# Designing a nanobody against the small subunit of exodeoxyribonuclease 7

The target is the small subunit of exodeoxyribonuclease 7 from *Chloracidobacterium*, part of a bacterial enzyme that degrades single-stranded DNA. The sequence used here may be only one domain of it.

Target sequence: MPTPKAPESLTYEAALAELEQIVQQMEDGQLPLEAALDLFERGMMLARHCRDRLLAAEQRIEIILKSADGSVITAPFAPTGDDADNE

The site has three parts. A flexible N-terminal tail runs from M1 to K5. One helix offers E18, Q21, I22, Q24 and Q25. A second helix offers E34, A35, D38, L39, E41, R42 and M45, with the loop Q30 to P32 leading into it. The surface is mostly polar, with acidic residues along the second helix and a few greasy patches.

The binder is a nanobody, numbered here simply by position along its chain.

Starting design: QVQLQESGGGLVQAGGSLRLSCAASGSLDNVVNAGWYRQAPGKQREFVAISLPRSTDYAGSVKGRFTISRDNAKNTVYLQMNSLEPEDTAVYYCNVWADGREYWGQGTQVTVSA

Predicted complex (target, then binder):
């Protein structure tokens, strides 16, 4: 059977599908702790990849929407508000 | 639709060896993990071995005797079982998580006689 693909090589949709799969596998409780930790680490890398792809899409939208006065229109695109802007 | 088929089970004397194979009947692209579980009569199904993205792991009762491996060219995962004991008698199931889905095989019987 083929080995896992590197997370950074996946499309957003494939990375999200795998992340959801990993979460389901961890919820089923059939794995020993060390195996669950290996999958958790991969899940974190997939989540970061998904976030990076969304941030890149948001930046592309901001560039397109830039006004003549140079102001930038930004909006949160992530469904949970998990962005880097901390107040 | 992808199906998993286990093979290599059978009857063996204690101390003997078997190699189980689990072959996928279709194309799998991103196989996150593949593993083996077993269920003895009157017991719950239990974890045996798993091939993870960065590691392998084993149940304590089989560590050092069993080895899991993948063969990309044959689209197969193996369980090499050495120094078999009567307590290893069970139906062995292949489990694969790939391409956003979970797959299970139908199981193969392993019987270890004293």
């Amino acid at each position: 059977m083929p080995t896992p693909k590197a997370p950074e090589s996946l499309t957003y949709e494939a990375a999200l599908a795998e992340l959801e799969q990993i979460v389901q596998q961890m919820e089923d409780g059939q794995l020993p702790l060390e195996a669950a930790l290996d999958l958790f680490e991969r899940g974190m890398m997939l989540a970061r990849h998904c976030r990076d792809r969304l941030l890149a899409a948001e930046q592309r939208i901001e560039i397109i929407l830039k006004s003549a006065d140079g102001s930038v229109i930004t909006a949160p695109f992530a469904p949970t508000g998990d962005d880097a802007d901390n107040e | 639709q992808v199906q998993l088929q286990e093979s290599g089970g059978g009857l063996v004397q204690a101390g003997g060896s078997l190699r189980l194979s689990c072959a996928a009947s279709g194309s799998l692209d991103n196989v996150v993990n593949a593993g083996w579980y077993r269920q003895a009569p009157g017991k719950q199904r239990e974890f045996v071995a798993i091939s993870l993205p960065r590691s392998t792991d084993y149940a304590g009762s089989v560590k050092g005797r069993f080895t899991i491996s993948r063969d990309n060219a044959k689209n197969t995962v193996y369980l090499q079982m050495n120094s078999l004991e009567p307590e290893d008698t069970a139906v062995y199931y292949c489990n694969v998580w790939a391409d956003g889905r979970e797959y299970w095989g139908q199981g193969t019987q392993v019987t270890v006689s004293a």

In the starting model, the binder's CDR1 (L28 to N33) meets the target's tail and first helix. CDR2 (I50 to D57) lies against the second helix, and W97 and G100 of CDR3 touch the first helix. Framework residues R70, D71, N72 and T76 hold the tail.

Everything here is computed, not measured: the structures are models, and each verdict on binding reflects how a structure prediction model rates that variant's interface. Each candidate is built on the best design so far, so its heading is a chance to guess before reading on.

## V31Y, R54Y and D99S

All told, the variant with these three edits is predicted to bind the target far more weakly, so the starting design remains the best so far. In that design, V31 touches the target's M1 and P2, while R54 pairs with E41 and rests against M45. D99 has no steady contact. The variant's own pose is too uncertain to read. R54Y probably hurts, because tyrosine lacks the positive charge that answers E41, but the three edits can't be separated.

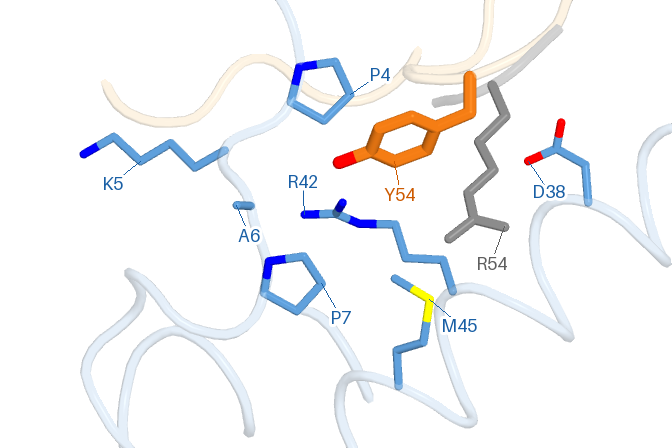
Close-up of R54Y, laid onto the earlier design's pose, with the old side chain gray, the new one orange and target residues including D38, R42 and M45 blue. Dashes in these pictures mark polar contacts in a single prediction; a bond that most other predictions lack is treated as absent in the text.

## V31F, L52K and V96P

Predicted binding after V31F, L52K and V96P is far weaker, and the best design so far is unchanged. L52 sits in CDR2 against the target's A35, D38 and L39, while V31 and V96 both touch M1. No new contacts can be read with confidence. A likely problem is L52K, which puts a charged side chain where a greasy one met A35 and L39.

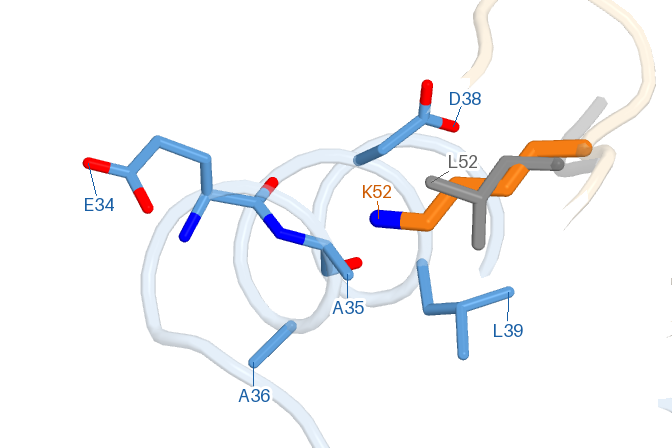
Close-up of L52K, laid onto the earlier design's pose, with the target's A35, D38 and L39 among the residues drawn.

## V31E and L52V

The outcome of V31E with L52V is a large predicted loss of binding to the target, and neither edit is carried forward. The same two greasy positions are involved: V31 by the tail's M1 and P2, L52 by the second helix. The model doesn't settle on a reliable new pose. Glutamate brings charge to a greasy contact, and valine is smaller than leucine; either change could plausibly contribute.

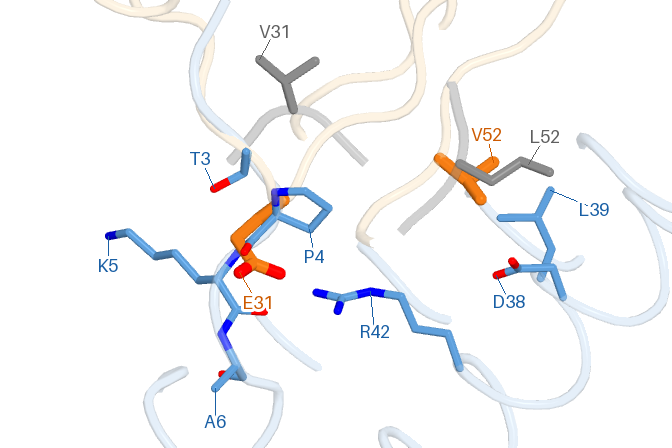
Close-up of V31E and L52V, laid onto the earlier design's pose, with target residues including P4, D38 and L39.

## D29L, I50L and R54N

The D29L, I50L and R54N variant is a drop: it is predicted to bind the target worse. The best design so far stands. D29 pairs with the target's K5 and R54 with E41, while I50 only grazes Q25, L31 and A35. The new arrangement is uncertain, but neither leucine nor asparagine carries a charge, so the likely cost is the loss of both charge pairs.

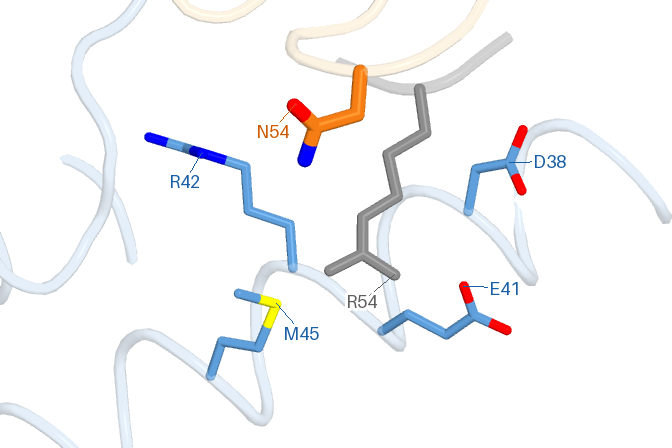
Close-up of R54N, with the target's D38, E41, R42 and M45.

## I50T, P53G and W97F

Introducing I50T, P53G and W97F into the binder sharply decreases its predicted affinity for the target, and all three are left behind. W97, in CDR3, covers the target's Q21, Q24 and Q25. P53, in CDR2, touches P4, L39 and R42. The variant's contacts can't be read reliably. All three replacements are smaller or less greasy, so lost contact surface is a reasonable guess, with no way to say which edit matters most.

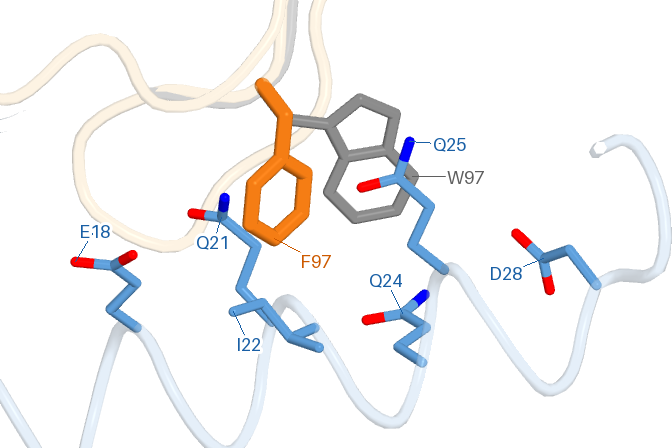
Close-up of W97F, laid onto the earlier design's pose, with target residues including Q21, Q24 and Q25.

## N33V and D99S

All told, the N33V and D99S variant is predicted to bind the target more weakly, and the best design so far is kept. N33, at the end of CDR1, hydrogen-bonds to the target's Q25. D99 makes no steady contact, though it also changed in the first candidate. No dependable pose emerges, but valine's side chain can't hydrogen-bond, so losing the link to Q25 may explain at least part of the result.

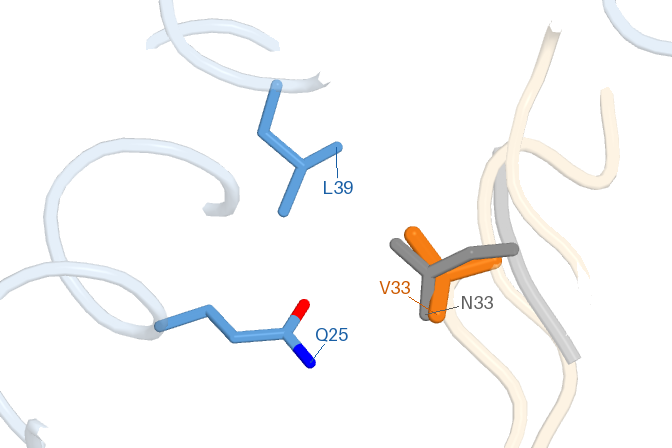
Close-up of N33V, with the target's Q25 and L39.

## P53N and G100T

Predicted binding after P53N and G100T is far weaker, and the design doesn't move. P53 rests against the target's P4, L39 and R42. G100, in CDR3, uses its backbone to hydrogen-bond to Q21. What replaces these contacts is unclear. Threonine adds a side chain where glycine had none, which may crowd this spot; P53N may also contribute.

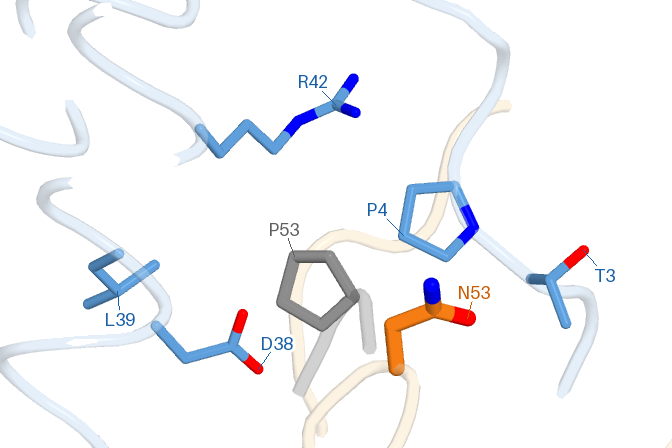
Close-up of P53N, with target residues including P4, L39 and R42.

## N30T, L52I and G100D

The outcome of N30T, L52I and G100D is a large predicted loss of binding to the target, so none is kept. N30 is a busy CDR1 residue, with its side chain bonding to the target's K5 backbone and to E18. L52 covers A35, D38 and L39, and G100 bonds to Q21. The variant's pose is unreliable. L52I is a subtle change of shape; G100D is more drastic, adding both bulk and charge, and may be the costlier edit.

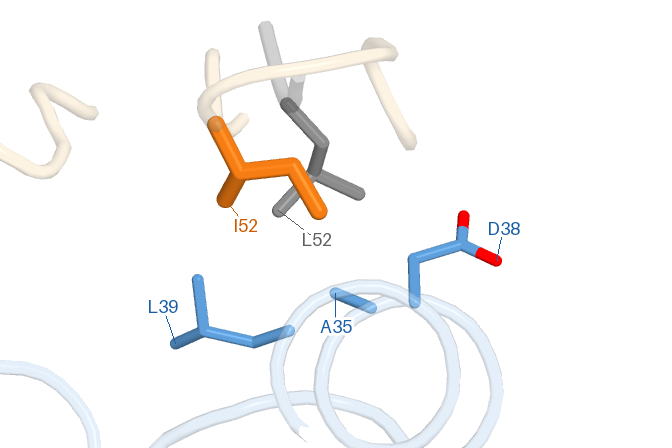
Close-up of L52I, with the target's A35, D38 and L39.

## N33S and S55G

The N33S and S55G variant is a keeper: it is predicted to bind the target better, and it becomes the best design so far. S33 still hydrogen-bonds to the target's Q25, as N33 did. S55 had bonded to D38 through both backbone and side chain, and G55 only grazes that residue. Meanwhile R54 gains a backbone hydrogen bond to D38 and Y37 gains contact with Q30. The likely reason is that a smaller polar residue at 33 suffices while R54 takes over at D38, though the two edits aren't tested apart.

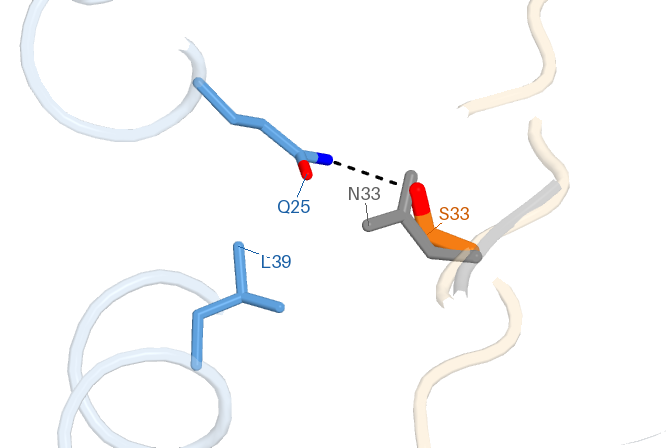
Close-up of N33S, with the target's Q25 and L39.

## S33A and R54Y

Introducing S33A and R54Y into the binder greatly decreases its predicted affinity for the target, so S33 and R54 both stay. S33 bonds to the target's Q25. R54 now touches D38 and E41, pairing with the latter. The new pose is too uncertain to describe, but both edits remove something polar: alanine has no hydroxyl, and tyrosine has no positive charge for E41. Either loss, or both, could be responsible.

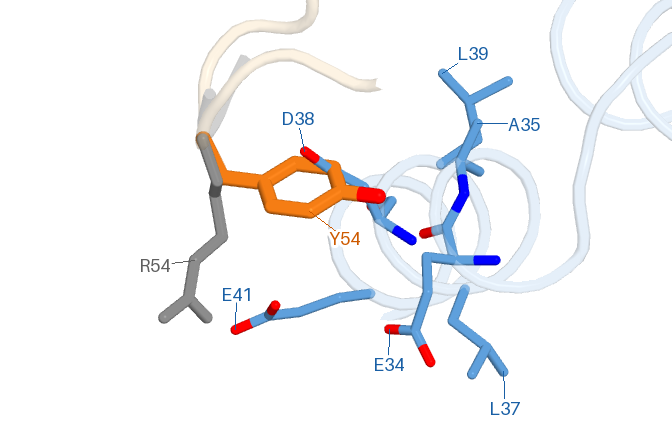
Close-up of R54Y, laid onto the earlier design's pose, with target residues including A35, D38 and E41.

## D29G and V96I

All told, the D29G and V96I variant is predicted to bind the target far more weakly, and the best design so far stays put. D29 pairs with the target's K5, and V96 touches M1. The model gives no trustworthy picture of the replacements. Glycine has no side chain to offer K5, so that charge pair must go, which probably matters. V96I is a small enlargement, and its share is unknown.

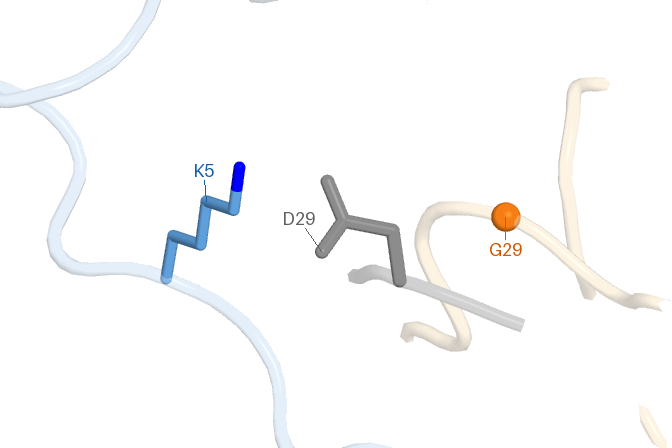
Close-up of D29G, with the target's K5.

## P53E and D57Y

Predicted binding after P53E and D57Y is stronger, and both edits join the best design so far. P53 touched the target's P4 and R42; E53 keeps P4 and forms a salt bridge with R42, despite sitting near the like-charged D38. D57 had bonded to the backbone of A35. Y57 spreads over E34, A35 and D38 and hydrogen-bonds to D38. F47 also gains a backbone bond to Q30, while G100 loses its bond to Q21. A plausible reason is that tyrosine brings broad contact and removes a negative charge from an acidic stretch, but E53 may share the credit.

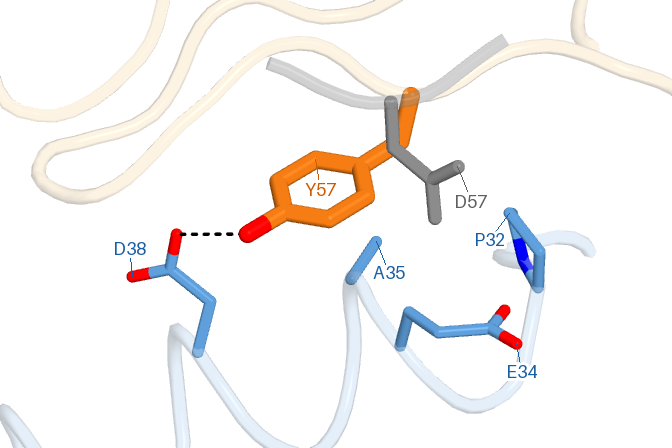
Close-up of D57Y, with the target's P32, E34, A35 and D38.

## V32L, R101N and E102Q

The outcome of V32L, R101N and E102Q is a predicted gain in binding to the target, and all three edits are carried forward. V32, in CDR1, touched only the target's E18; L32 reaches E18, I22 and L39. In CDR3, R101 had only slight contact with Q21, whereas N101 bonds to it through its backbone. E102 made no steady contact, and Q102 makes a faint one. The larger leucine probably gains by meeting greasy I22 and L39, though the CDR3 edits could contribute too.

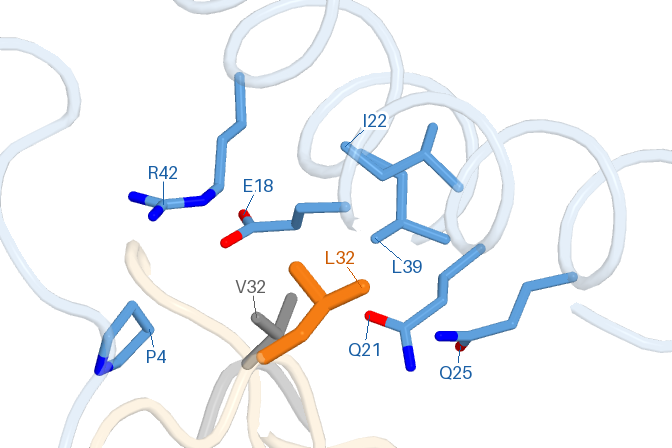
Close-up of V32L, with target residues including E18, I22 and L39.

## N30W, Y57F and G100E

The N30W, Y57F and G100E variant is a drop: it is predicted to bind the target far worse. The best design so far is unchanged. W30 covers the target's E18 and Q21 but gives up N30's hydrogen bonds to K5 and E18, and neighboring D29 loses its salt bridge with K5. F57 keeps tyrosine's contacts, minus the bond to D38. E100 touches A17 and bonds to Q21 through its backbone. The lost polar links probably outweigh the added surface.

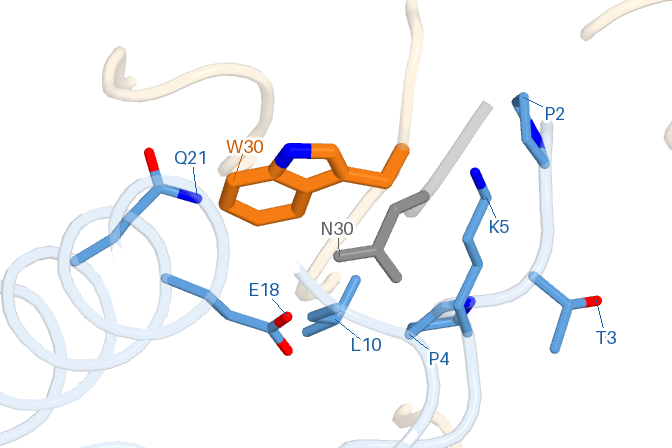
Close-up of N30W, with target residues including K5, E18 and Q21.

## S33D, L52D and A98L

Introducing S33D, L52D and A98L into the binder greatly decreases its predicted affinity for the target, and none is kept. S33 bonds to the target's Q25, L52 covers A35, D38 and L39, and A98 only grazes Q21. The variant's pose can't be trusted in detail. L52D looks costly, since it swaps a greasy side chain for a negative charge near D38, which is negative too.

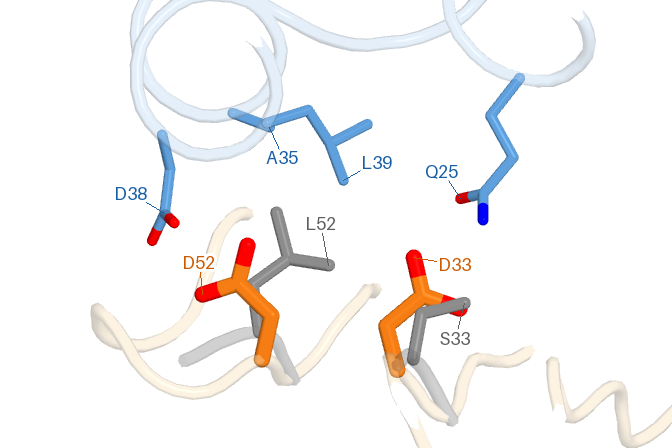
Close-up of S33D and L52D, laid onto the earlier design's pose, with the target's Q25, A35, D38 and L39.

## S33G and E53I

All told, the S33G and E53I variant is predicted to bind the target more weakly, so S33 and E53 remain. G33 has no steady contact, where S33 had bonded to the target's Q25. I53 still touches P4 and R42 but can't form E53's salt bridge. W97 also trades Q24 for L39. The loss of two polar links fits the result, even though I53 removes a negative charge from the neighborhood of D38.

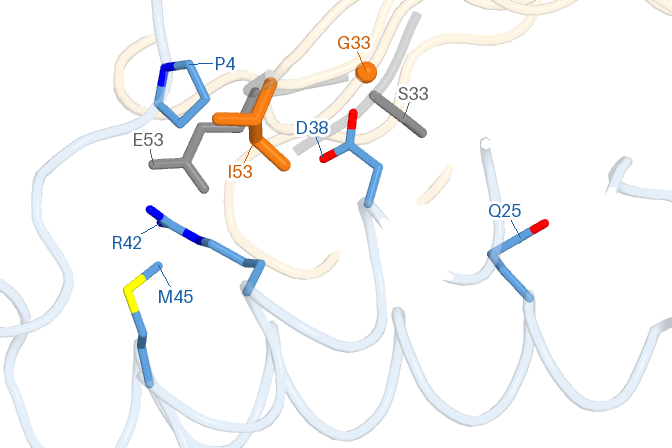
Close-up of S33G and E53I, with target residues including P4, Q25, D38 and R42.

## L32V, S33E and L52G

Predicted binding after L32V, S33E and L52G is far weaker, and the design holds. L32V reverses an earlier edit at a position that now meets the target's E18, I22 and L39. S33 bonds to Q25, and L52 covers A35, D38 and L39. The new contacts are unclear, but L32V and L52G both shrink greasy side chains, so lost greasy contact is a likely cause. S33E may add to it.

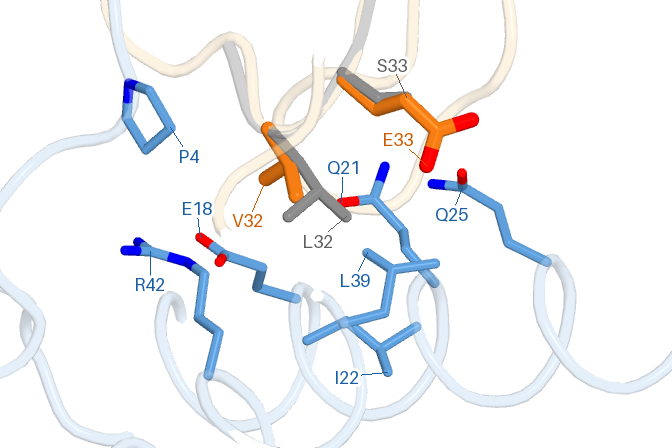
Close-up of L32V and S33E, laid onto the earlier design's pose, with target residues including E18, I22, Q25 and L39.

## L28V, Y57N and W97Q

The outcome of L28V, Y57N and W97Q is a large predicted loss of binding to the target, and all three are discarded. V28 moves from the target's M1 to P2. N57 keeps E34 and A35 but loses D38, and Q97 keeps only Q25 of the three glutamines W97 covered. Contacts made by F47, I50 and L52 thin out as well. Losing two broad aromatic side chains is the likeliest reason.

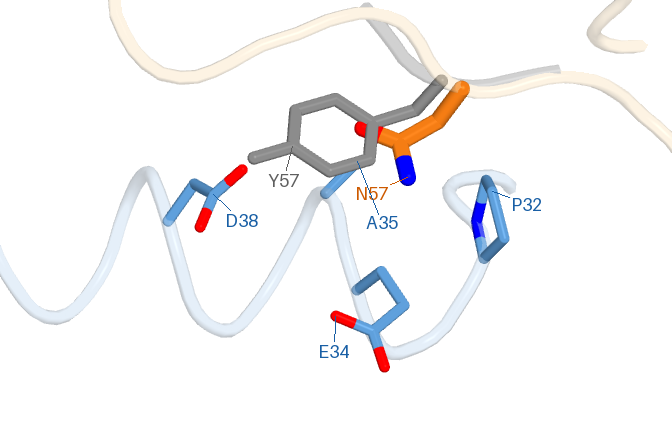
Close-up of Y57N, with the target's P32, E34, A35 and D38.

## L28A, L52M and R54V

The L28A, L52M and R54V variant is a drop, predicted to bind the target far worse, and the best design so far stays as it is. A28 has only slight contact with the target's P2, M52 loses D38, and V54 touches D38 but no longer E41. The D29 salt bridge with K5 disappears too. An uncharged valine can't pair with E41, which probably accounts for part of the loss.

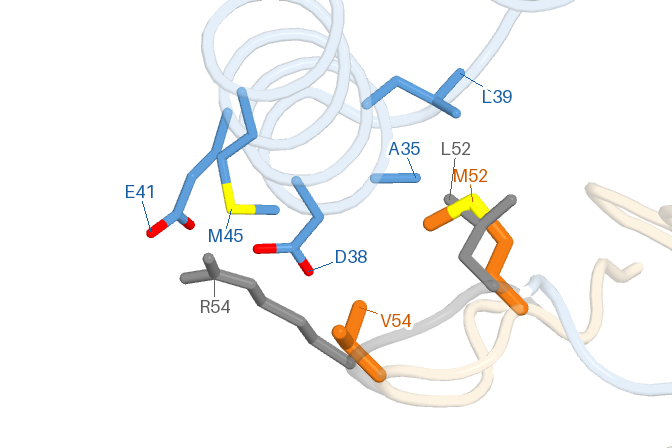
Close-up of L52M and R54V, with the target's A35, D38, L39, E41 and M45.

## The best design overall

The overall best is the design that took up V32L, R101N and E102Q, on top of N33S, S55G, P53E and D57Y. It is predicted to bind far more strongly than the starting design, although the model is only moderately confident in its interface.

Final design: QVQLQESGGGLVQAGGSLRLSCAASGSLDNVLSAGWYRQAPGKQREFVAISLERGTYYAGSVKGRFTISRDNAKNTVYLQMNSLEPEDTAVYYCNVWADGNQYWGQGTQVTVSA

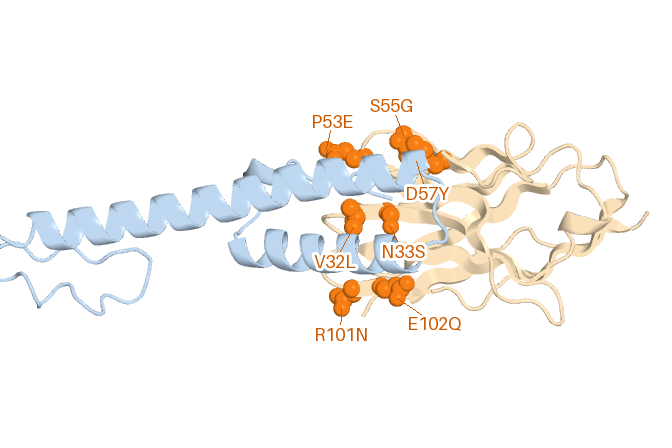
The whole final complex, target pale blue and binder pale orange, with the side chains that differ from the start as orange spheres.

## What this target wants from a binder

Every candidate combined edits, so these lessons are what the predictions favor, not proven rules for single residues.

Against the second helix, the predictions favor a greasy leucine at 52. Lysine, valine, isoleucine, aspartate, glycine and methionine all appeared there in losing candidates. They also favor arginine at 54, where its positive charge meets the target's E41; tyrosine, asparagine and valine all came with losses. At 57, tyrosine suits the stretch from E34 to D38, and both phenylalanine and asparagine came with large losses. At 53, glutamate can pair with R42, while glycine, asparagine and isoleucine fared poorly in company.

Against the first helix, position 33 favors a small polar residue that can bond to Q25. Serine does this; valine, alanine, glycine, aspartate and glutamate all appeared in weaker candidates. Leucine at 32 reaches the greasy I22 and L39. W97 should stay broad and aromatic, since both phenylalanine and glutamine came with large losses. Position 100 is best left as glycine.

For the tail, D29 and N30 are worth keeping for their polar links to K5, and the modest greasy residues at 28, 31 and 96 for their contacts with M1 and P2.

What to avoid follows from this: charge in the greasy spots, extra negative charge facing the second helix unless it has a partner such as R42, and small side chains where broad contact is needed.